Client: Which surface of the target does the binder cover?

Consultant: The target is a DUF7848 domain-containing protein from Streptomyces. The binder, a 67-residue minibinder, pairs its first strand with an exposed target strand and rests its first helix on the largely nonpolar face alongside. Every structure and outcome here reflects a computer prediction rather than an experiment.

Client: The target's sequence is MMGTDYRPREHTIAPNREPDAEPITRSMECMACGATSPVSEGHVEPQDWILGHIRGFPAHLDYREHVTLPYRVRPGQWL

The starting binder is LHIPRNVTVLVPAEDLSKEEMIRVAKMIRKHLKELGLDGNVTVIFDSGYRVSINENGEITLEKLPPD

Co-folded model of the target and the binder:
């Protein structure tokens, strides 16, 4: 199975708040047809996209939000 | 309006074992739940692996194809 040489490391996690971190992004997907909103750094633009999509396709009622978040893992302290 | 959510988390780490990647993904999911940002969570590592944890807690580890 696993070798006896392996030593687990304790890791810590946090959102990546460095100045060069990728931004948090959001988009919406229509579950009926697979159309997606543009990716946005704001909350409002994907929600507005849904309203516009429903005007064109009133039967398309189910959506899923996609959120991408940058995290940082500190490798680290041996357990 | 409650919209189901897929959360993708980007982790720039390349030297984690499979067990470590699963553990990190579980830690991240717990943190997101504490923030109210729950849903299906996928953690993408720079090694090319991803760990997905659905809302039922079912875990999948996959390696993406090389470029």
């Amino acid at each position: 199975m696993m070798g006896t040489d392996y030593r687990p490391r304790e890791h810590t996690i946090a959102p990546n708040r460095e100045p060069d971190a990728e931004p948090i992004t959001r988009s919406m997907e229509c579950m009926a047809c697979g159309a997606t909103s543009p990716v946005s750094e704001g909350h409002v633009e994907p929600q507005d996209w849904i309203l516009g999509h429903i005007r064109g396709f009133p039967a398309h009622l189910d959506y899923r939000e996609h959120v991408t978040l940058p995290y940082r893992v500190r490798p680290g302290q041996w357990l | 309006l409650h919209i189901p959510r897929n959360v993708t988390v980007l982790v720039p780490a390349e030297d984690l074992s499979k067990e470590e990647m699963i553990r990190v993904a579980k830690m991240i999911r717990k943190h997101l739940k504490e923030l109210g940002l729950d849903g299906n969570v996928t953690v993408i590592f720079d090694s090319g692996y991803r760990v997905s944890i659905n809302e039922n807690g079912e875990i999948t580890l996959e390696k993406l194809p090389p470029d």

Each round makes replacements in the parent, the best design so far. The first is N6S+E20K. Binder Asn6 hydrogen-bonds to target Arg64 and lies against His66, while binder Glu20 touches target His11. Could this give a tighter hold?

Consultant: No, the predicted hold is looser. The variant has no reliable bound structure, so contacts cannot explain why. The starting design stays the parent.

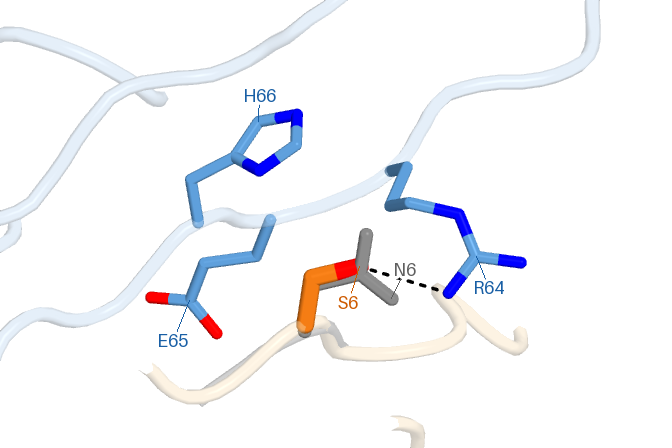
N6S beside target Arg64, Glu65 and His66, with the old side chain gray, the new one orange and target residues blue. These views use one predicted model apiece and draw its polar contacts as dashes; the discussion ignores those that don't recur across predictions.

Client: Next is R5E+L35F. Binder Arg5 forms a salt bridge with target Glu65 and leans on Val67; binder Leu35 grazes target Tyr71. Does recognition improve?

Consultant: No, predicted recognition worsens greatly. The binder's placement is uncertain, though a glutamate facing target Glu65 would plausibly turn attraction into repulsion.

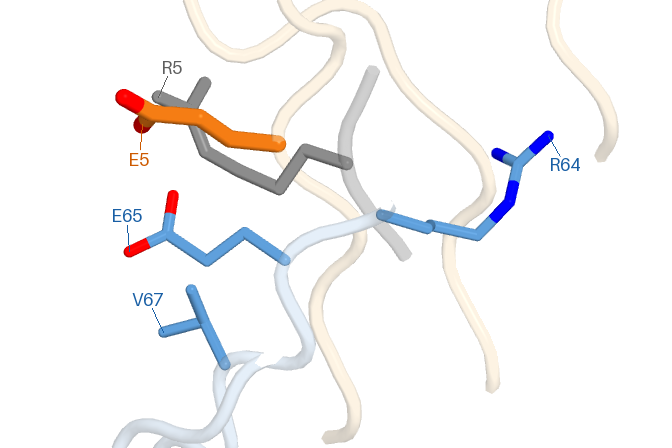
R5E laid onto the parent's pose, with target Arg64, Glu65 and Val67.

Client: In P12K+M27Q, binder Pro12 only brushes target Tyr71, and binder Met27 rests on target Ile13. Would this mature affinity?

Consultant: Yes, predicted affinity rises greatly, and this becomes the parent. Gln27 keeps the Ile13 contact. Lys12 forms a salt bridge with target Asp20, lies against Arg72 and makes backbone hydrogen bonds with Tyr71 and Val73. Proline lacks a backbone NH, so removing it probably lets the strands pair further, although neither replacement appears alone.

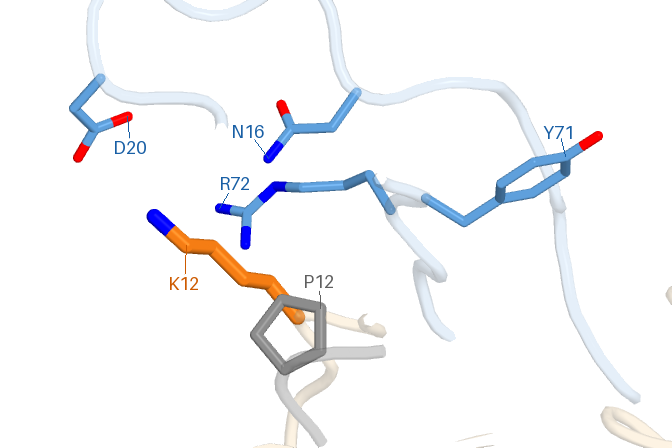
P12K with target Asn16, Asp20, Tyr71 and Arg72.

Client: R5N+K12M replaces the binder residues bridging to target Glu65 and Asp20. Does it bind more tightly or more loosely?

Consultant: Much more loosely, by prediction. Met12 keeps the backbone bonds, but Asn5 hardly reaches Glu65 and both salt bridges disappear. Losing them together may be the cost.

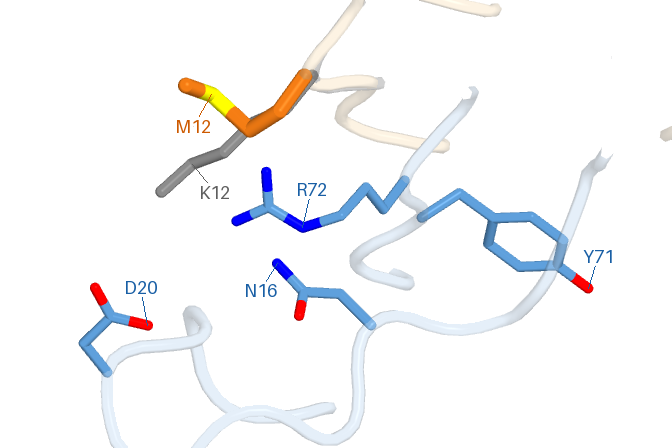
K12M with target Asn16, Asp20, Tyr71 and Arg72.

Client: For L10D+E20L, binder Leu10 sits against target Glu22 and Thr68, and binder Glu20 against target His11. Is this expected to enhance or reduce affinity?

Consultant: It is expected to reduce it. Asp10 keeps its backbone bonds but brings negative charge close to Glu22, a likely repulsion. Leu20 shifts to target Trp78, and binder Lys12 loses its salt bridge.

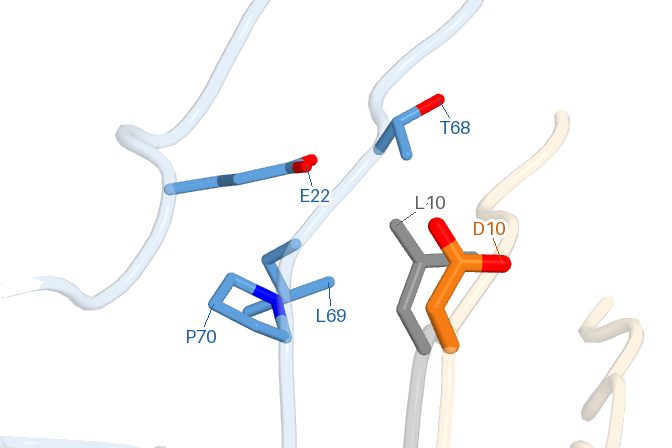
L10D with target Glu22, Thr68, Leu69 and Pro70.

Client: Now P4S+I59V. Binder Pro4 has a backbone bond with target Glu65, while binder Ile59 makes no lasting contact. Could the hold tighten?

Consultant: Yes, the modelled hold is tighter, making this the parent. Ser4 adds a backbone bond with target Tyr63 and a hydrogen bond to Arg64, and binder Leu1 settles against target Leu61 and Tyr63. Freeing another backbone NH probably extends the pairing. Val59 stays off the interface, though an indirect contribution is possible.

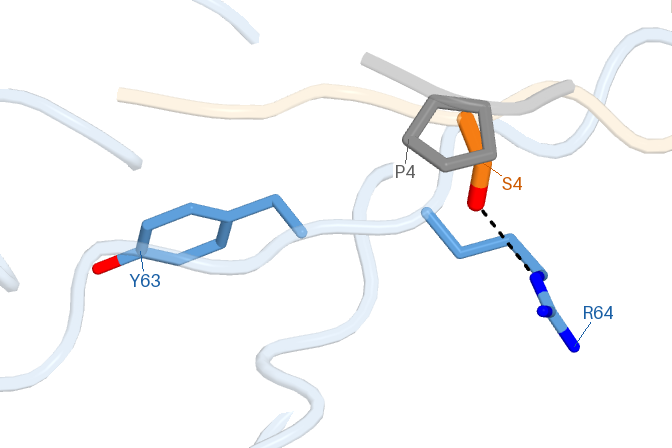
P4S with target Tyr63 and Arg64.

Client: With H2R+N6E, binder His2 hydrogen-bonds to target Asp62, and binder Asn6 lies against target Arg64 and His66. Is recognition improved?

Consultant: No, predicted recognition is essentially unaffected, so the parent stays. Arg2 loses the Asp62 bond, Glu6 lies where Asn6 does, and both keep their backbone bonds. Neither new charge finds a salt bridge.

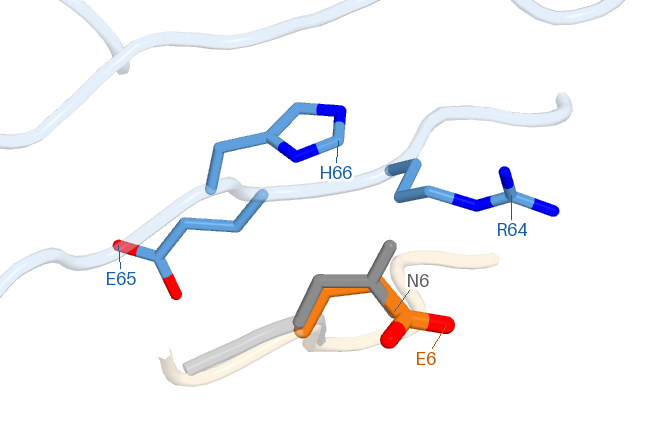
N6E with target Arg64, Glu65 and His66.

Client: H2L+I3V changes that histidine along with binder Ile3, which rests on target Tyr63. Is this affinity-maturing?

Consultant: No, computed affinity stays flat. Leu2 lies against target Asp62 with its backbone bonds intact, while Val3 only skims its neighbors. Backbone pairing seems to matter more here than side chains.

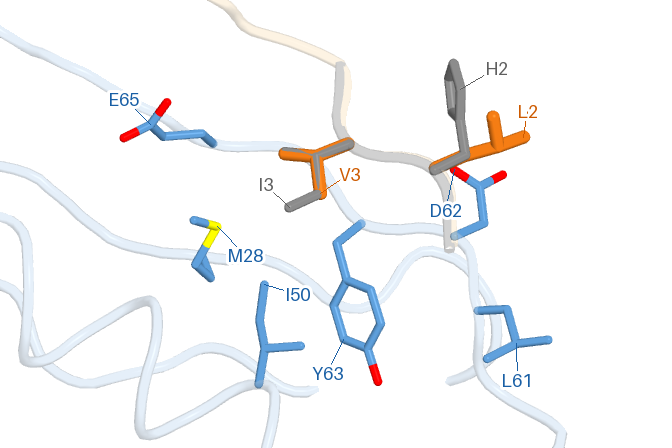
H2L+I3V with target Met28, Ile50, Leu61, Asp62, Tyr63 and Glu65.

Client: Take K12Y+L16S. Binder Lys12 bridges to target Glu18 and Asp20 in this parent, and binder Leu16 rests on target His11. Is binding tighter or looser?

Consultant: It is predicted to be far looser. Tyr12 keeps the backbone bonds but trades the salt bridges for a hydrogen bond to target Glu22. Ser16 lets go of His11, probably being too small and polar to cover it. Either change could contribute.

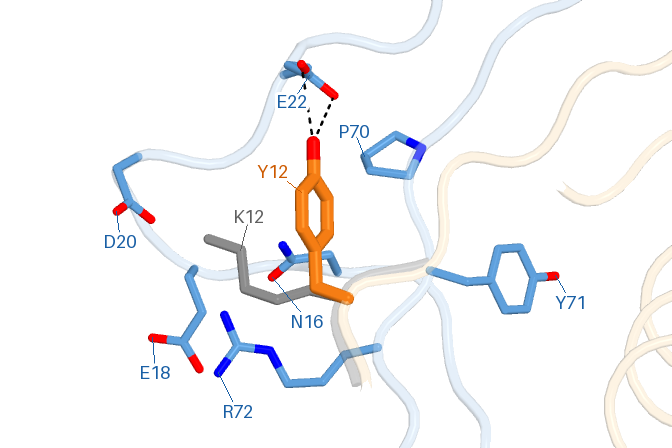
K12Y with target Asn16, Glu18, Asp20, Glu22, Pro70, Tyr71 and Arg72.

Client: K12G+E14Q replaces the same lysine and binder Glu14, which forms a salt bridge with target Arg72. Should it enhance or reduce affinity?

Consultant: It is expected to do neither, and the parent stays. Both positions lose steady contact, while binder Gln27 gains a hydrogen bond to target His11's backbone and smaller shifts occur elsewhere. The contacts don't explain this tolerance well, but it suggests the lysine is not indispensable.

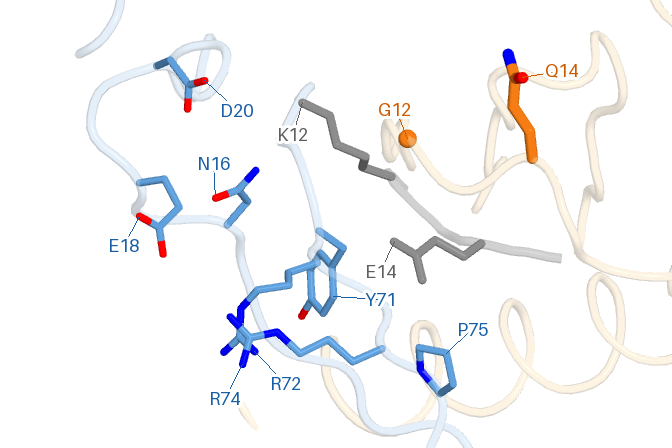
K12G+E14Q with target Asn16, Glu18, Asp20, Tyr71, Arg72, Arg74 and Pro75.

Client: In R5Q+L16D, binder Arg5 engages target Glu65 and Val67, and binder Leu16 covers target His11. Could the grip be firmer?

Consultant: No, the predicted grip loosens. Gln5 still hydrogen-bonds to Glu65, without the charge pairing, and Asp16 makes no steady contact. Losing the leucine's nonpolar cover may again contribute.

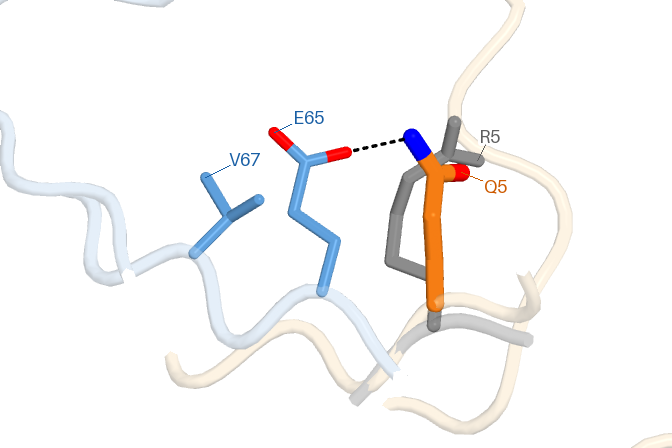
R5Q with target Glu65 and Val67.

Client: H2F+R5V removes the binder side chains that bond to target Asp62 and Glu65. Does it confer better recognition?

Consultant: No, modelled recognition is about the same, and the parent stays. Phe2 keeps its backbone bonds, while Val5 just grazes target Glu65 and Val67. That salt bridge is apparently dispensable here, perhaps because valine suits a strand.

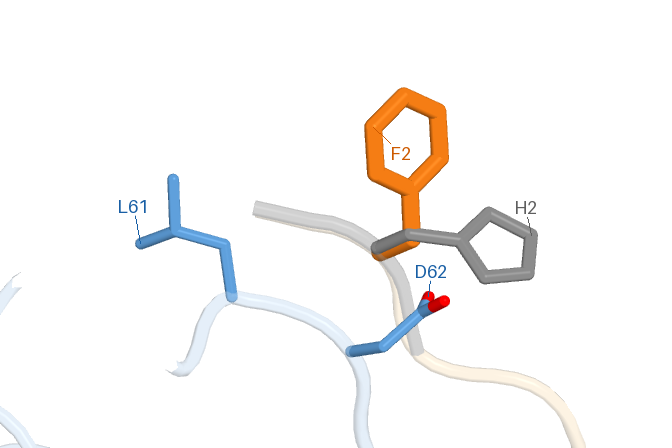
H2F with target Leu61 and Asp62.

Client: For V11M+L16H, binder Val11 sits on target Val73, and binder Leu16 on target His11. Would affinity mature?

Consultant: No, predicted affinity erodes sharply. Met11 spreads over target Tyr71, Arg72 and Val73, but His16 loses contact and binder Lys12 loses both salt bridges. The longer side chain may disturb the fit around it.

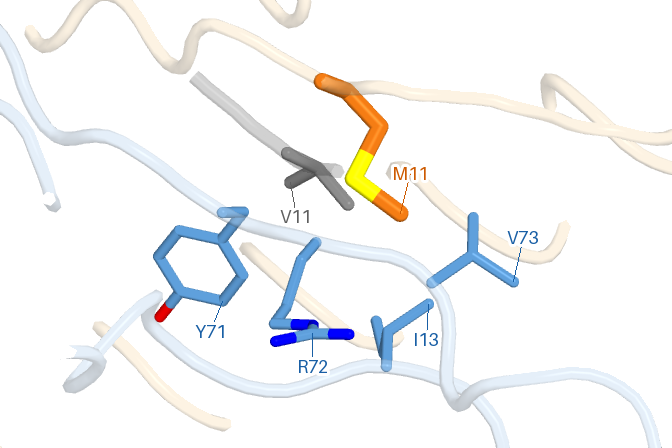
V11M with target Ile13, Tyr71, Arg72 and Val73.

Client: Then comes E20V+I28R. Binder Glu20 touches target His11 and bridges to Arg9; binder Ile28 lies on target Ile13 and Tyr71. Is it tighter or looser than the parent?

Consultant: Looser, in the prediction. Val20 keeps His11 but cannot form the salt bridge. Arg28 touches the same residues as the isoleucine, yet brings charge into a nonpolar patch, which is probably unfavorable.

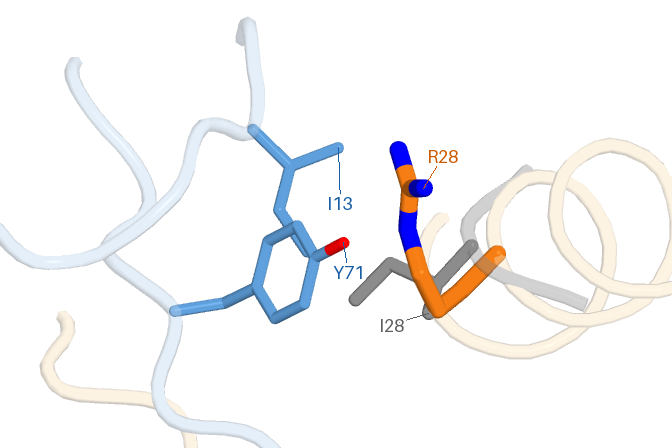
I28R with target Ile13 and Tyr71.

Client: L61F+D67Q changes binder Leu61 and Asp67, neither in steady contact with the target. Is it expected to be enhancing or reducing?

Consultant: Enhancing, so it becomes the parent. Both new residues remain off the interface. Binder His31 gains a hydrogen bond to target Tyr71, while the salt bridges to target Glu18 and Arg72 lapse. The contacts give no clear explanation; an effect on the binder's own fold is possible.

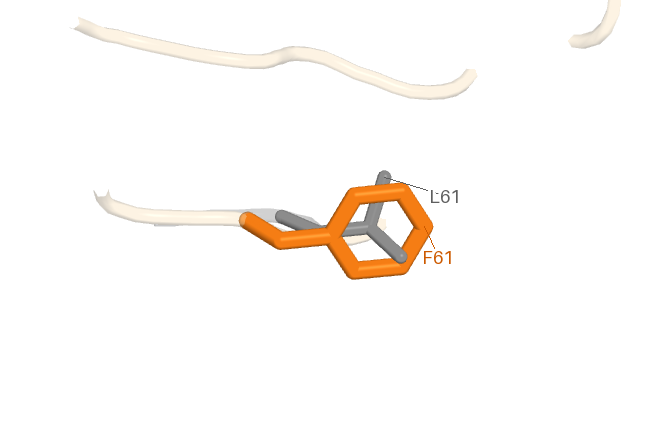
L61F, with no target residue near enough to be drawn.

Client: In R5N+A13W, binder Arg5 pairs with target Glu65, and binder Ala13 lightly touches target Val73. Could this tighten the hold?

Consultant: No, the computed hold is much looser. Asn5 has a hydrogen bond in place of the salt bridge, and Trp13 covers target Val73 and Pro75. Asparagine's poor strand preference or tryptophan's bulk may outweigh the added contact.

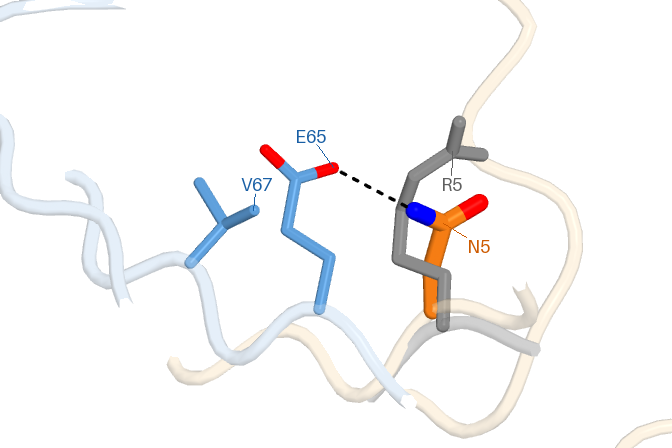
R5N with target Glu65 and Val67.

Client: With L1Y+V11L, binder Leu1 rests on target Leu61 and Tyr63, and binder Val11 on target Val73. Does recognition get better?

Consultant: No, it is predicted to worsen. Tyr1 additionally reaches target Ile50 and Ile54, and Leu11 reaches Tyr71 and Arg72. However, binder Val24 and Ile28 lose target Val73 and Tyr71 respectively, suggesting that extra bulk at position 11 displaces the helix.

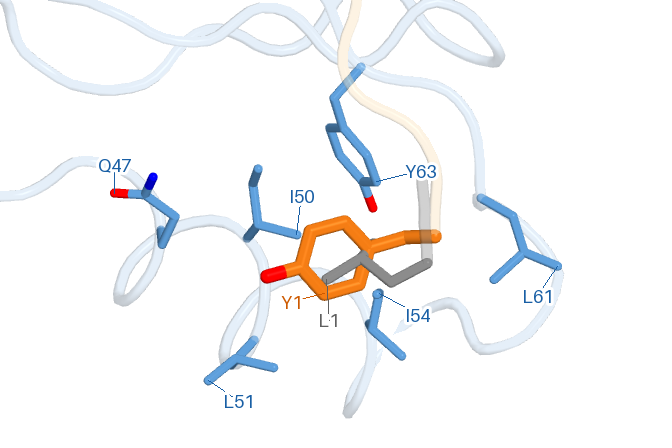
L1Y with target Gln47, Ile50, Leu51, Ile54, Leu61 and Tyr63.

Client: I28V+L32K alters binder Ile28, on target Ile13 and Tyr71, and binder Leu32, on target Leu69. Would you call it affinity-maturing?

Consultant: No, predicted affinity falls steeply. The shorter Val28 misses Tyr71, and Lys32 has no steady contact. Together they probably leave this nonpolar face poorly covered.

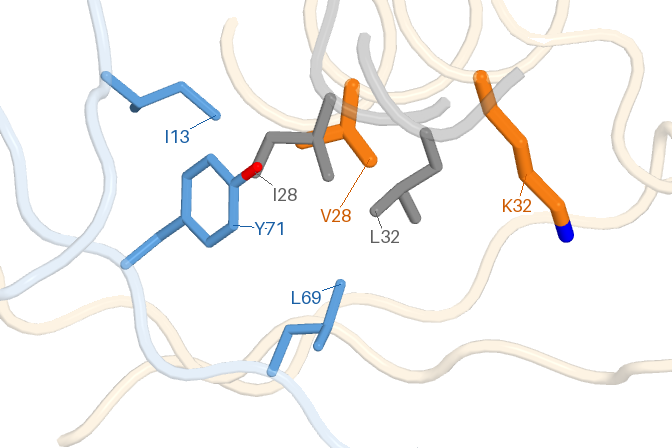
I28V+L32K with target Ile13, Leu69 and Tyr71.

Client: In V24A+L32Y, binder Val24 touches target Ile13 and Val73, and binder Leu32 touches target Leu69. Is binding tighter or looser?

Consultant: Far looser, by prediction. Ala24 loses Val73. Tyr32 keeps Leu69 and hydrogen-bonds to target Tyr71, but binder Ile28 and Val7 lose Tyr71 and Leu69 respectively. Shrinking one helix residue while enlarging another may spoil the fit.

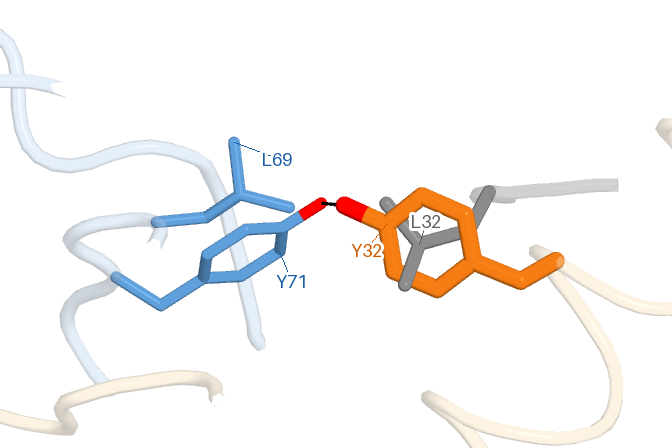
L32Y with target Leu69 and Tyr71.

Client: Which design comes out best overall?

Consultant: The one carrying P4S+P12K+M27Q+I59V+L61F+D67Q. It has a confidently modelled interface and is predicted to bind far better than the start. Its sequence is LHISRNVTVLVKAEDLSKEEMIRVAKQIRKHLKELGLDGNVTVIFDSGYRVSINENGEVTFEKLPPQ

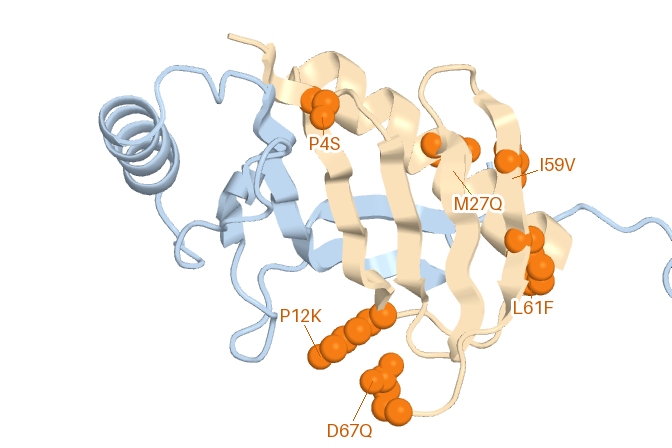
The whole final complex, with the target pale blue, the binder pale orange and side chains that differ from the start as orange spheres.

Client: So what does this target want from a binder?

Consultant: The predictions favor, above all, a long strand paired with the target's backbone from Leu61 to Val73, without prolines at binder positions 4 and 12. Serine at 4 also reaches target Arg64. Arg5 and Lys12 complement target Glu65 and Asp20, though valine and glycine, respectively, are tolerated in the combinations tried. Position 2 accepts varied side chains.

They also favor closely fitting aliphatic residues at binder Val11, Leu16, Val24, Ile28 and Leu32, covering target His11, Ile13, Leu69, Tyr71 and Val73. Binder Leu10 and Glu20 appear worth keeping, and His31 offers a hydrogen bond to target Tyr71.

They disfavor acids facing target Glu65 or Glu22, asparagine at binder position 5, polar residues at 16, charge at 28 or 32, and extra bulk at 11. Since replacements come in pairs, each preference remains an inference.